The target is deoxyuridine 5'-triphosphate nucleotidohydrolase.

Target sequence: MIKVKIVRLKEKASLPAYATAHAAGMDVSACLDAPVTLEPSSSALIPTGLAIELPEGYEAQLRPRSGLALRHLISLPNSPATIDADYRGEVGVILINHGREPFTVNHGDRIAQMVVSKVDRVAFEEVDSLSDTERGEGGFGHTGVASKAE

Starting minibinder sequence: MSELDRHIEEYEDKLSNGEIETYEEDLAWFEKWLAIVRRQGPSSEIFTKFFGVDFEEALEEEIAELRRKIAQ

Co-folded model of the target and the binder:
Amino acid sequence: MIKVKIVRLKEKASLPAYATAHAAGMDVSACLDAPVTLEPSSSALIPTGLAIELPEGYEAQLRPRSGLALRHLISLPNSPATIDADYRGEVGVILINHGREPFTVNHGDRIAQMVVSKVDRVAFEEVDSLSDTERGEGGFGHTGVASKAE
Amino acid sequence: MSELDRHIEEYEDKLSNGEIETYEEDLAWFEKWLAIVRRQGPSSEIFTKFFGVDFEEALEEEIAELRRKIAQ
């Protein structure tokens, strides 16, 4: 289990928590002085009162909570919202209401799921063609790398 | 309109009218949606356009949570 440093920017902020032992992500809660109502088709930035420090080689992503998406058609317009390992600002959740009814966010409501994952950095190797596979892409049957080494 | 979109709209209407009051009622709707998805594939224009989640996985997760709540 990796450690992620976390700071409450507001005393009333709630730490993220896994809902179950098998949950892939943690519930993230709103930290609000007053309710925020999202009208249909509107969006708003919802503060969490939290800041995190991820270890190098890790990212956090904010994703829609399945219950909000399924019941109220609430999503994050920038999902998956990526938090890089060097970000130190407040974690904010942008919500958008795709539903037909207003949706109100109250303090303490669980508004997003946070998933922390290891990320690899890559270097590209530029080639002229790609290898063939069992599924192929049609026209690549026997046309591997071009015969440039003449 | 897909079969799934029609069921989602009906659910939202009932939810907004306060006609879905128990976890068991909620579960019945989501199980119905999962059956449609497994039989016909996800074809909801609402979810396709606006959500970055796998719809079947979201349903499975929510159904599991509701079953846990009902069992308490």
């Amino acid at each position: 289990m990796i450690k992620v440093k976390i700071v409450r920017l507001k005393e009333k902020a709630s730490l993220p928590a896994y809902a179950t032992a098998h949950a892939a992500g943690m519930d993230v809660s709103a930290c609000l002085d007053a309710p925020v109502t999202l009208e249909p088709s509107s969006s708003a930035l919802i503060p969490t009162g939290l800041a995190i420090e991820l270890p190098e080689g890790y990212e956090a992503q904010l994703r829609p909570r399945s219950g909000l998406a399924l019941r109220h058609l609430i999503s994050l317009p920038n999902s998956p919202a990526t938090i890089d390992a060097d970000y130190r600002g407040e974690v904010g959740v942008i919500l958008i209401n795709h539903g037909r009814e207003p949706f109100t966010v109250n303090h303490g409501d669980r508004i997003a799921q946070m998933v922390v994952s290891k990320v690899d950095r890559v270097a590209f190797e530029e080639v002229d063609s790609l290898s063939d596979t069992e599924r192929g892409e049609g026209g690549f049957g026997h046309t591997g790398v071009a015969s440039k080494a003449e | 309109m897909s079969e799934l979109d029609r069921h989602i709209e009906e659910y939202e209407d009932k939810l907004s009218n306060g006609e879905i009051e128990t976890y068991e009622e909620d579960l019945a709707w989501f199980e119905k949606w999962l059956a449609i998805v497994r039989r016909q594939g996800p074809s909801s224009e609402i979810f396709t356009k606006f959500f970055g989640v796998d719809f079947e996985e979201a349903l499975e997760e929510e159904i599991a949570e509701l079953r846990r709540k009902i069992a308490q």

All structures and outcomes described here are computed predictions, and none rests on a measured affinity.

If the starting binder is mutated by F47V, it is predicted to bind the target less strongly. The mutation replaces an aromatic loop residue with a smaller, branched one. Neither design can be placed reliably on the target, so contacts cannot explain the decline. The starting design remains the current lead.

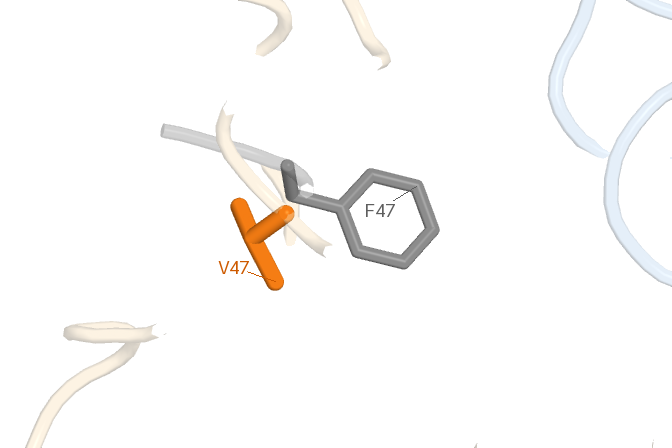
F47V, with the old binder superimposed on the new pose and no target residue near enough to draw; in close-ups the old side chain is gray, the new one orange and target residues blue. Each close-up shows one of several predicted models, with close polar atoms joined by dashes; only those that persist from model to model count as bonds in the text.

Introducing E12W is expected to leave binding about where it is. The tryptophan, in the binder's first helix, hydrogen bonds to the backbone of target L70 and rests against target L73. The lead offers no dependable pose for comparison, and since these contacts bring no clear advantage, the mutation is not kept.

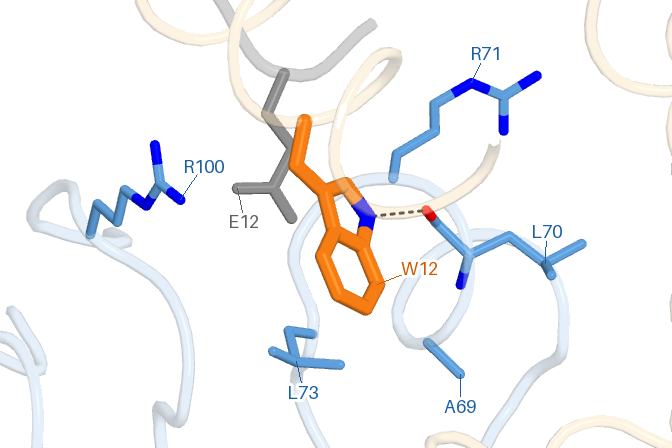
E12W beside target A69, L70, R71, L73 and R100.

The prediction is that F50L+F55L strengthens binding. Where the lead has no settled placement, this variant sets the loop residue L50 against target A69, L73 and H98, while L55, in the third helix, only grazes target L70. Leucine may fit this largely nonpolar patch better than a rigid ring, although neither mutation can be credited alone. The variant becomes the current lead.

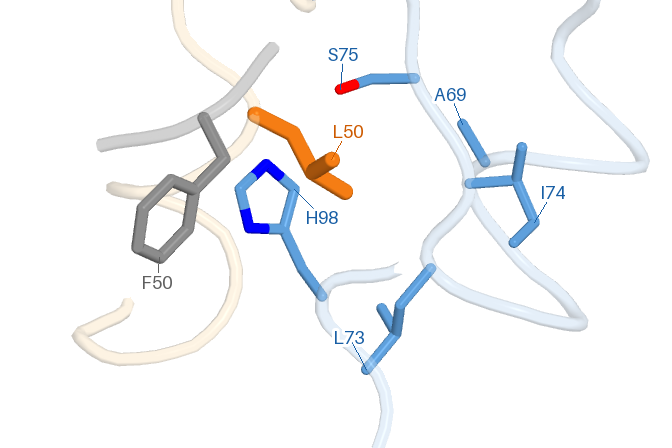
F50L among target A69, L73, I74, S75 and H98.

In the model, Y11H seems to hurt binding severely. Y11, in the first helix of the lead, lies against target R71 and hydrogen bonds to it, whereas the histidine variant has no well-defined binding mode. The smaller ring probably cannot reproduce the reach and surface that tyrosine offers the arginine. Y11 is retained.

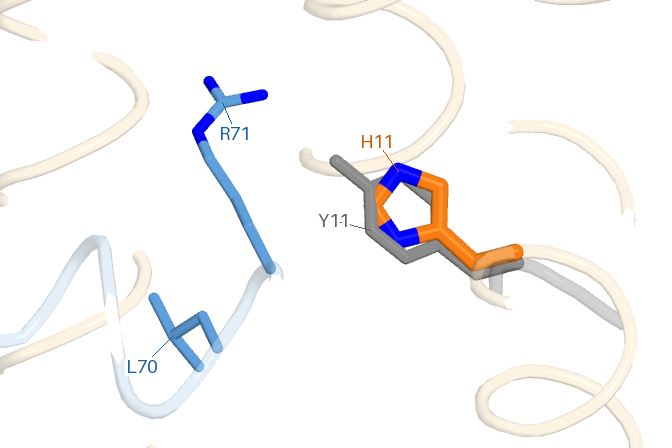
Y11H with target L70 and R71.

E9W emerges as a predicted winner for binding, by a wide margin. In the first helix, E9 touches only target R100, to which its backbone also hydrogen bonds. W9 spreads across target L73, G99 and R100. The broad indole plausibly buries enough surface to outweigh the accompanying loss of a salt bridge between binder D13 and target R100. E9W joins F50L+F55L in the current lead.

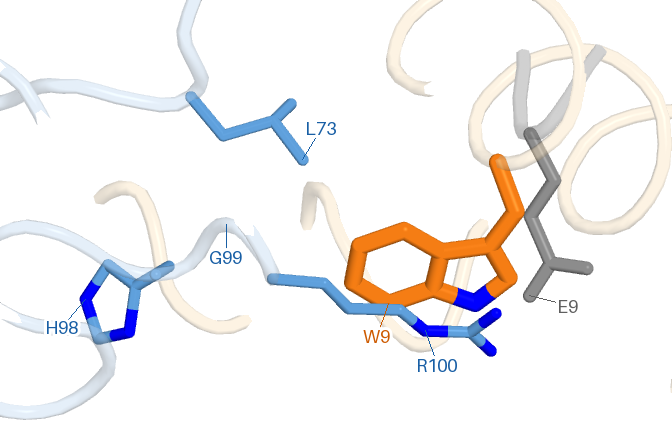
E9W near target L73, H98, G99 and R100.

Relative to the current lead, L15A is expected to be detrimental to binding. L15 extends from the first helix to target R71, but alanine keeps no stable contact, and binder E62 also ceases to pack against target S66. Leucine presumably helps enclose the long arginine side chain in a way that a methyl group cannot. The mutation is dropped.

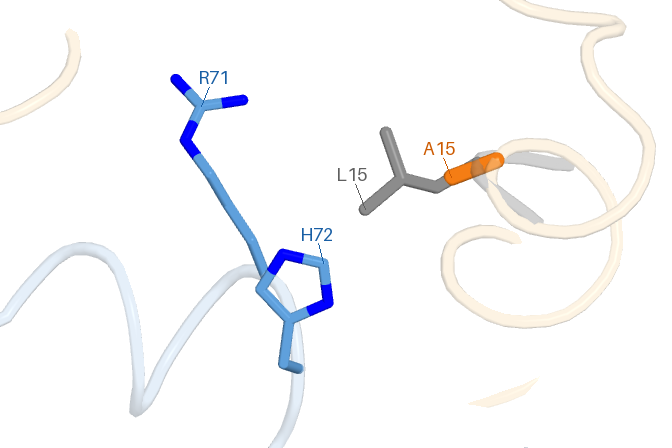
L15A next to target R71 and H72.

If the lead carries Y11D, it is predicted to bind far less strongly. The tyrosine's packing against target R71 is lost, and the binder's position becomes uncertain. Aspartate could in principle pair with arginine, but this result and that of Y11H suggest that the position needs a large aromatic surface more than a complementary charge. The lead is unchanged.

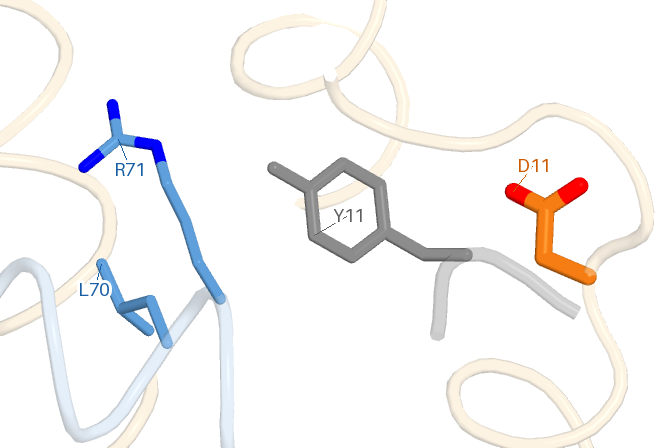
Y11D with target L70 and R71, the variant superimposed on the earlier design's pose.

Introducing A58R sharply lowers predicted binding. A58, in the third helix, sits against target S66 and L70. Arginine keeps the S66 contact but gives up L70 and presses against target R63, bringing like charges together. The binder loop also rearranges: K49 loses target H98 and V53 loses target P64, while F51 gains target A69 and L70. Repulsion and crowding are likely causes, and the return of the salt bridge from binder D13 to target R100 does not compensate. A58 stays.

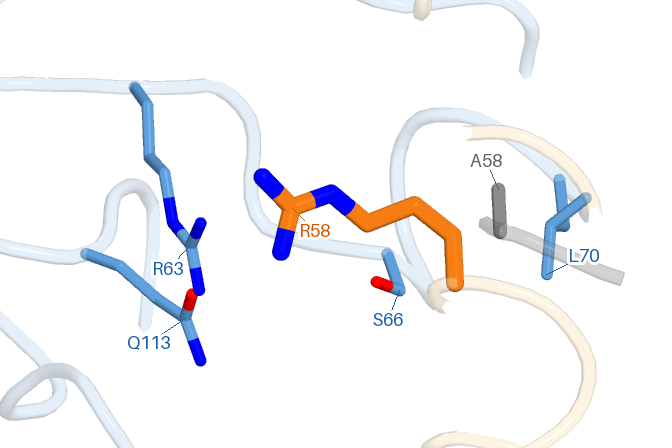
A58R among target R63, S66, L70 and Q113.

The expectation is that E62D greatly weakens binding. From the third helix, E62 hydrogen bonds to target S66 and the backbone of G67, forms a salt bridge with R71, and lies against S66, G67 and L70. With aspartate, no reliable complex is obtained. Because the charge is conserved, the likely problem is reach, as a side chain one methylene shorter may be unable to serve these partners together. Glutamate is kept.

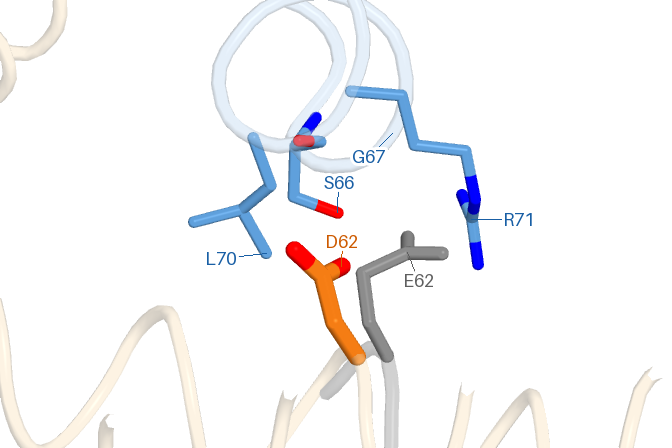
E62D with target S66, G67, L70 and R71, the variant overlaid on the earlier design's pose.

As modelled, A58L+L59F seems to hurt binding badly. Both third-helix residues meet target L70 in the lead, and A58 also meets target S66, but the double mutant cannot be placed with confidence. Both replacements are hydrophobic and larger, which suggests overfilling of a close-fitting surface, though their effects cannot be separated. Neither is carried forward.

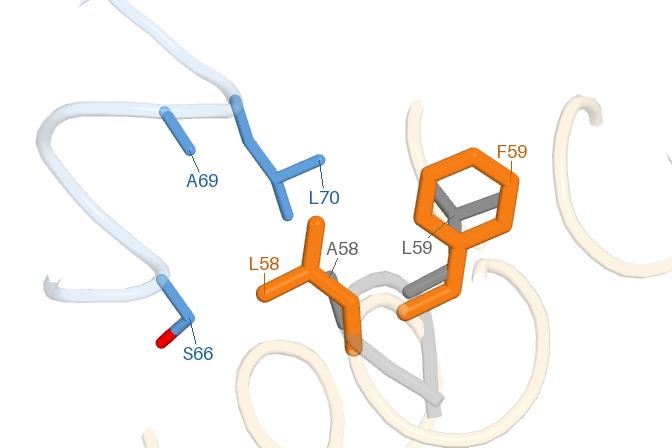
A58L+L59F facing target S66, A69 and L70.

E12D counts as a predicted loser for binding. E12, in the first helix, runs along target G99, R100 and E101 and hydrogen bonds to the backbone of the latter two. Aspartate trades these contacts for a salt bridge with R100, while binder I8 loses target L73 and binder W9 loses target G99. The longer acid apparently seats the helix better against this target loop, and it is retained.

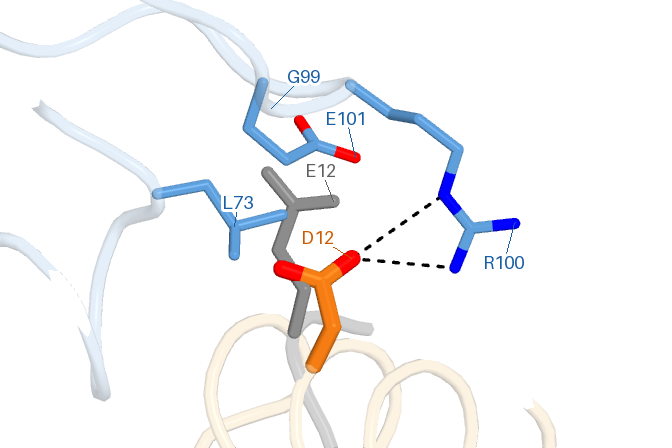
E12D beside target L73, G99, R100 and E101.

Compared with the current lead, L59Q is predicted to be highly detrimental to binding. Glutamine still touches target L70 from the third helix, as leucine does, but places a polar amide near a hydrocarbon side chain. Elsewhere, binder I46 loses target L73 and K49 loses target H98, while L15 gains target H72 and both F47 and F51 gain target A69. A poorer hydrophobic match and a shifted loop may together explain the loss. L59 remains in place.

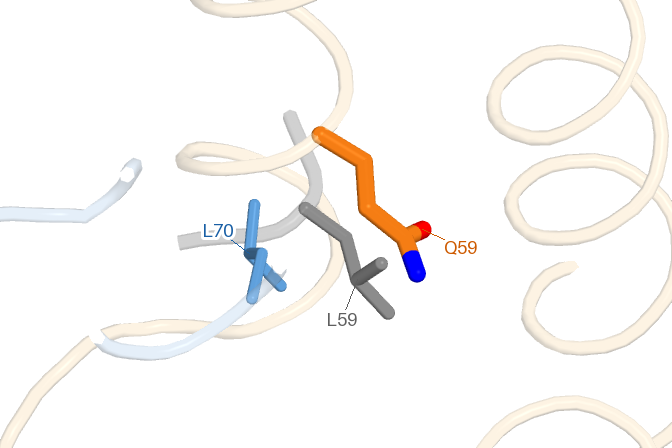
L59Q next to target L70.

If E61L is made in the lead, the binder is expected to bind much less strongly. E61, in the third helix, hydrogen bonds to target S66. The leucine side chain cannot do so and finds no lasting contact, and binder V53 also parts from target A69. This edge of the site appears to need a polar partner, so E61 stays.

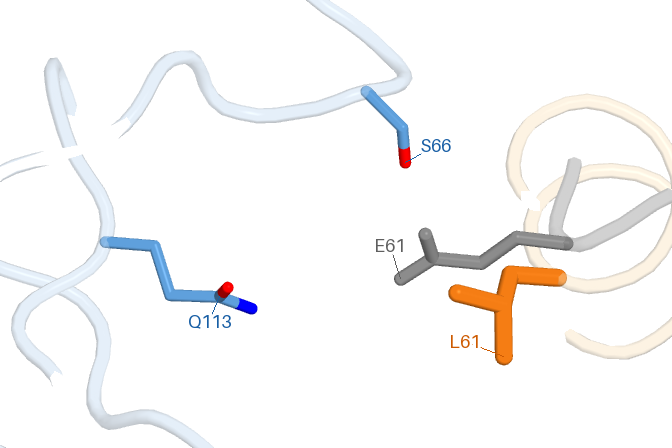
E61L with target S66 and Q113.

Introducing F51V raises predicted binding. In the binder loop, F51 only brushes target P64, S75, L76, P77 and S79, and valine is similarly peripheral, skimming all of these except P77. Its own contacts therefore do not explain the gain. Binder F47, however, now reaches target A69, so the smaller residue may let the loop settle more favorably. F51V is added to the current lead.

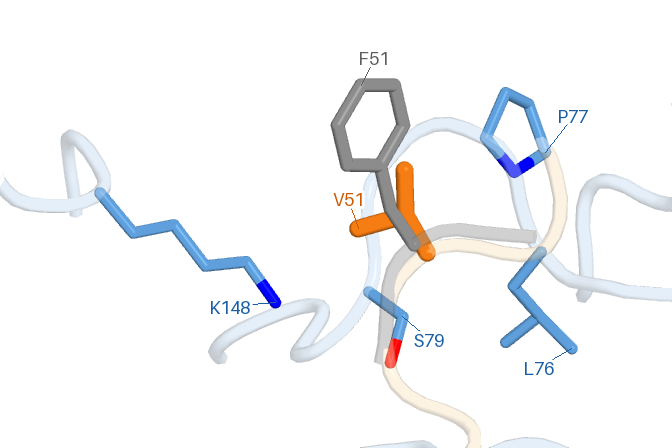
F51V near target L76, P77, S79 and K148.

The calculation suggests that D26F+I46L weakens binding considerably. In the second helix, the salt bridge from D26 to target R71 gives way to simple packing by phenylalanine. In the loop, I46 rests on target L73, whereas L46 makes only glancing contact with target H98. Binder W9, L15 and F47 also lose target G99, R71 and A69, respectively. Lost charge pairing, altered side-chain shape or both could be responsible, and neither mutation is kept.

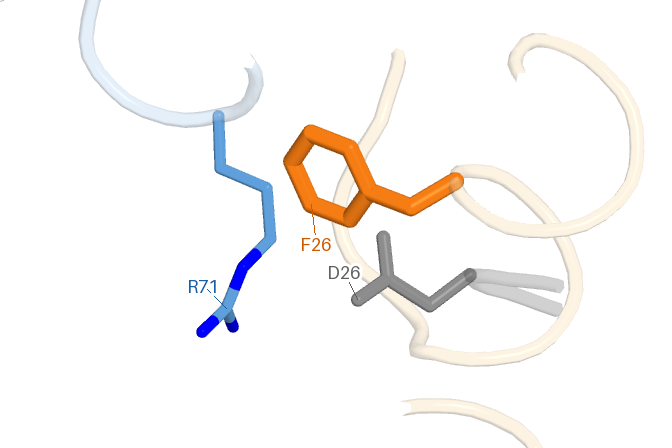
D26F beside target R71.

By prediction, W9E+V51P seems to hurt binding. Glutamate at position 9 retains only a faint contact with target R100, in place of tryptophan's coverage of L73, G99 and R100, while proline turns the loop's light contacts into packing against target P77. Binder D13 regains its salt bridge to R100, but I8 loses target L73, and E12 loses target G99 and its hydrogen bond to the R100 backbone. The earlier E9W result points to removal of the tryptophan as a cause, although the proline's share is unknown. The lead stands.

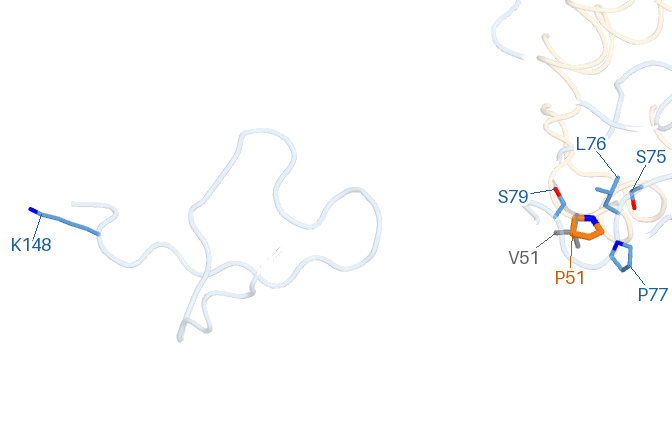
V51P among target S75, L76, P77, S79 and K148.

D26E comes out as roughly neutral for predicted binding. Either acid forms a salt bridge from the second helix to target R71, so this position appears to tolerate a difference in length that positions 12 and 62 do not. With no clear gain, D26 is kept.

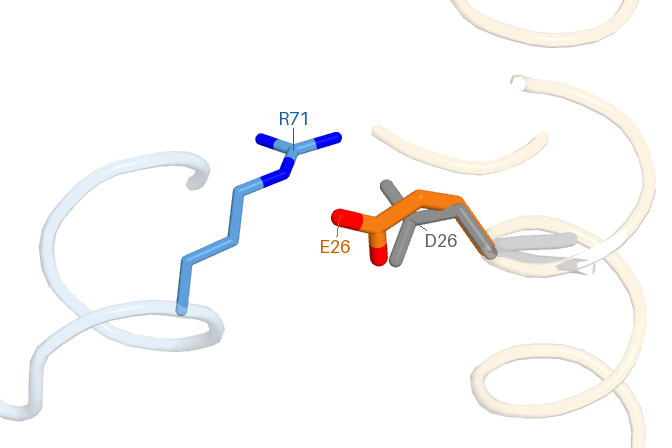
D26E with target R71.

The best design overall carries E9W+F50L+F51V+F55L. It has a confidently modelled interface and is predicted to bind far better than the starting design.

Final sequence: MSELDRHIWEYEDKLSNGEIETYEEDLAWFEKWLAIVRRQGPSSEIFTKLVGVDLEEALEEEIAELRRKIAQ

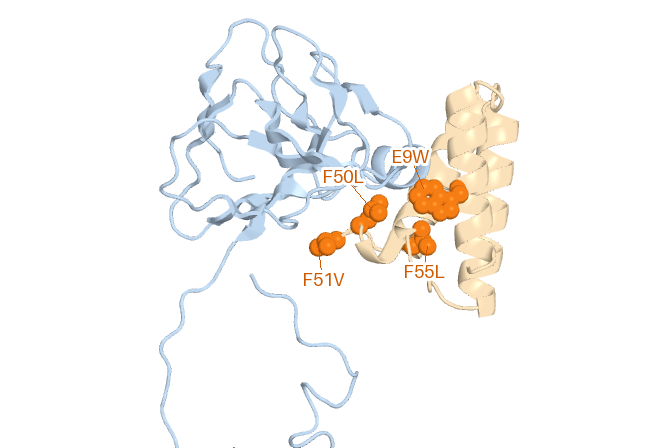
The whole final complex, with the target in pale blue, the binder in pale orange and the side chains that differ from the start as orange spheres.

Taken together, the predictions favor a binder that surrounds the target's helical stretch from S66 to R71 with closely fitted side chains. Target R71 is best served by tyrosine at binder position 11 and leucine at 15 for packing, an acid of either length at 26, and a full-length glutamate at 62. That glutamate also engages target S66 and G67, with binder E61 supplying a further hydrogen bond to S66. Around target L70, which binder F30 and W33 also touch, the preference is for a small residue at 58 and a hydrophobic one such as leucine at 59.

On the neighboring surface, from target L73 to the loop spanning H98 to E101, the predictions favor tryptophan at binder position 9 and glutamate over aspartate at 12. The binder loop does best with I46, F47 and L50 covering the patch formed by target A69 and L73, K49 holding target H98, and valine in place of phenylalanine at 51. The changes to avoid are shortening the glutamates that reach the target backbone, shrinking the residues that pack against R71, placing a positive charge near target R63, adding bulk or polarity at positions 58 and 59, and removing a hydrogen-bond partner of target S66.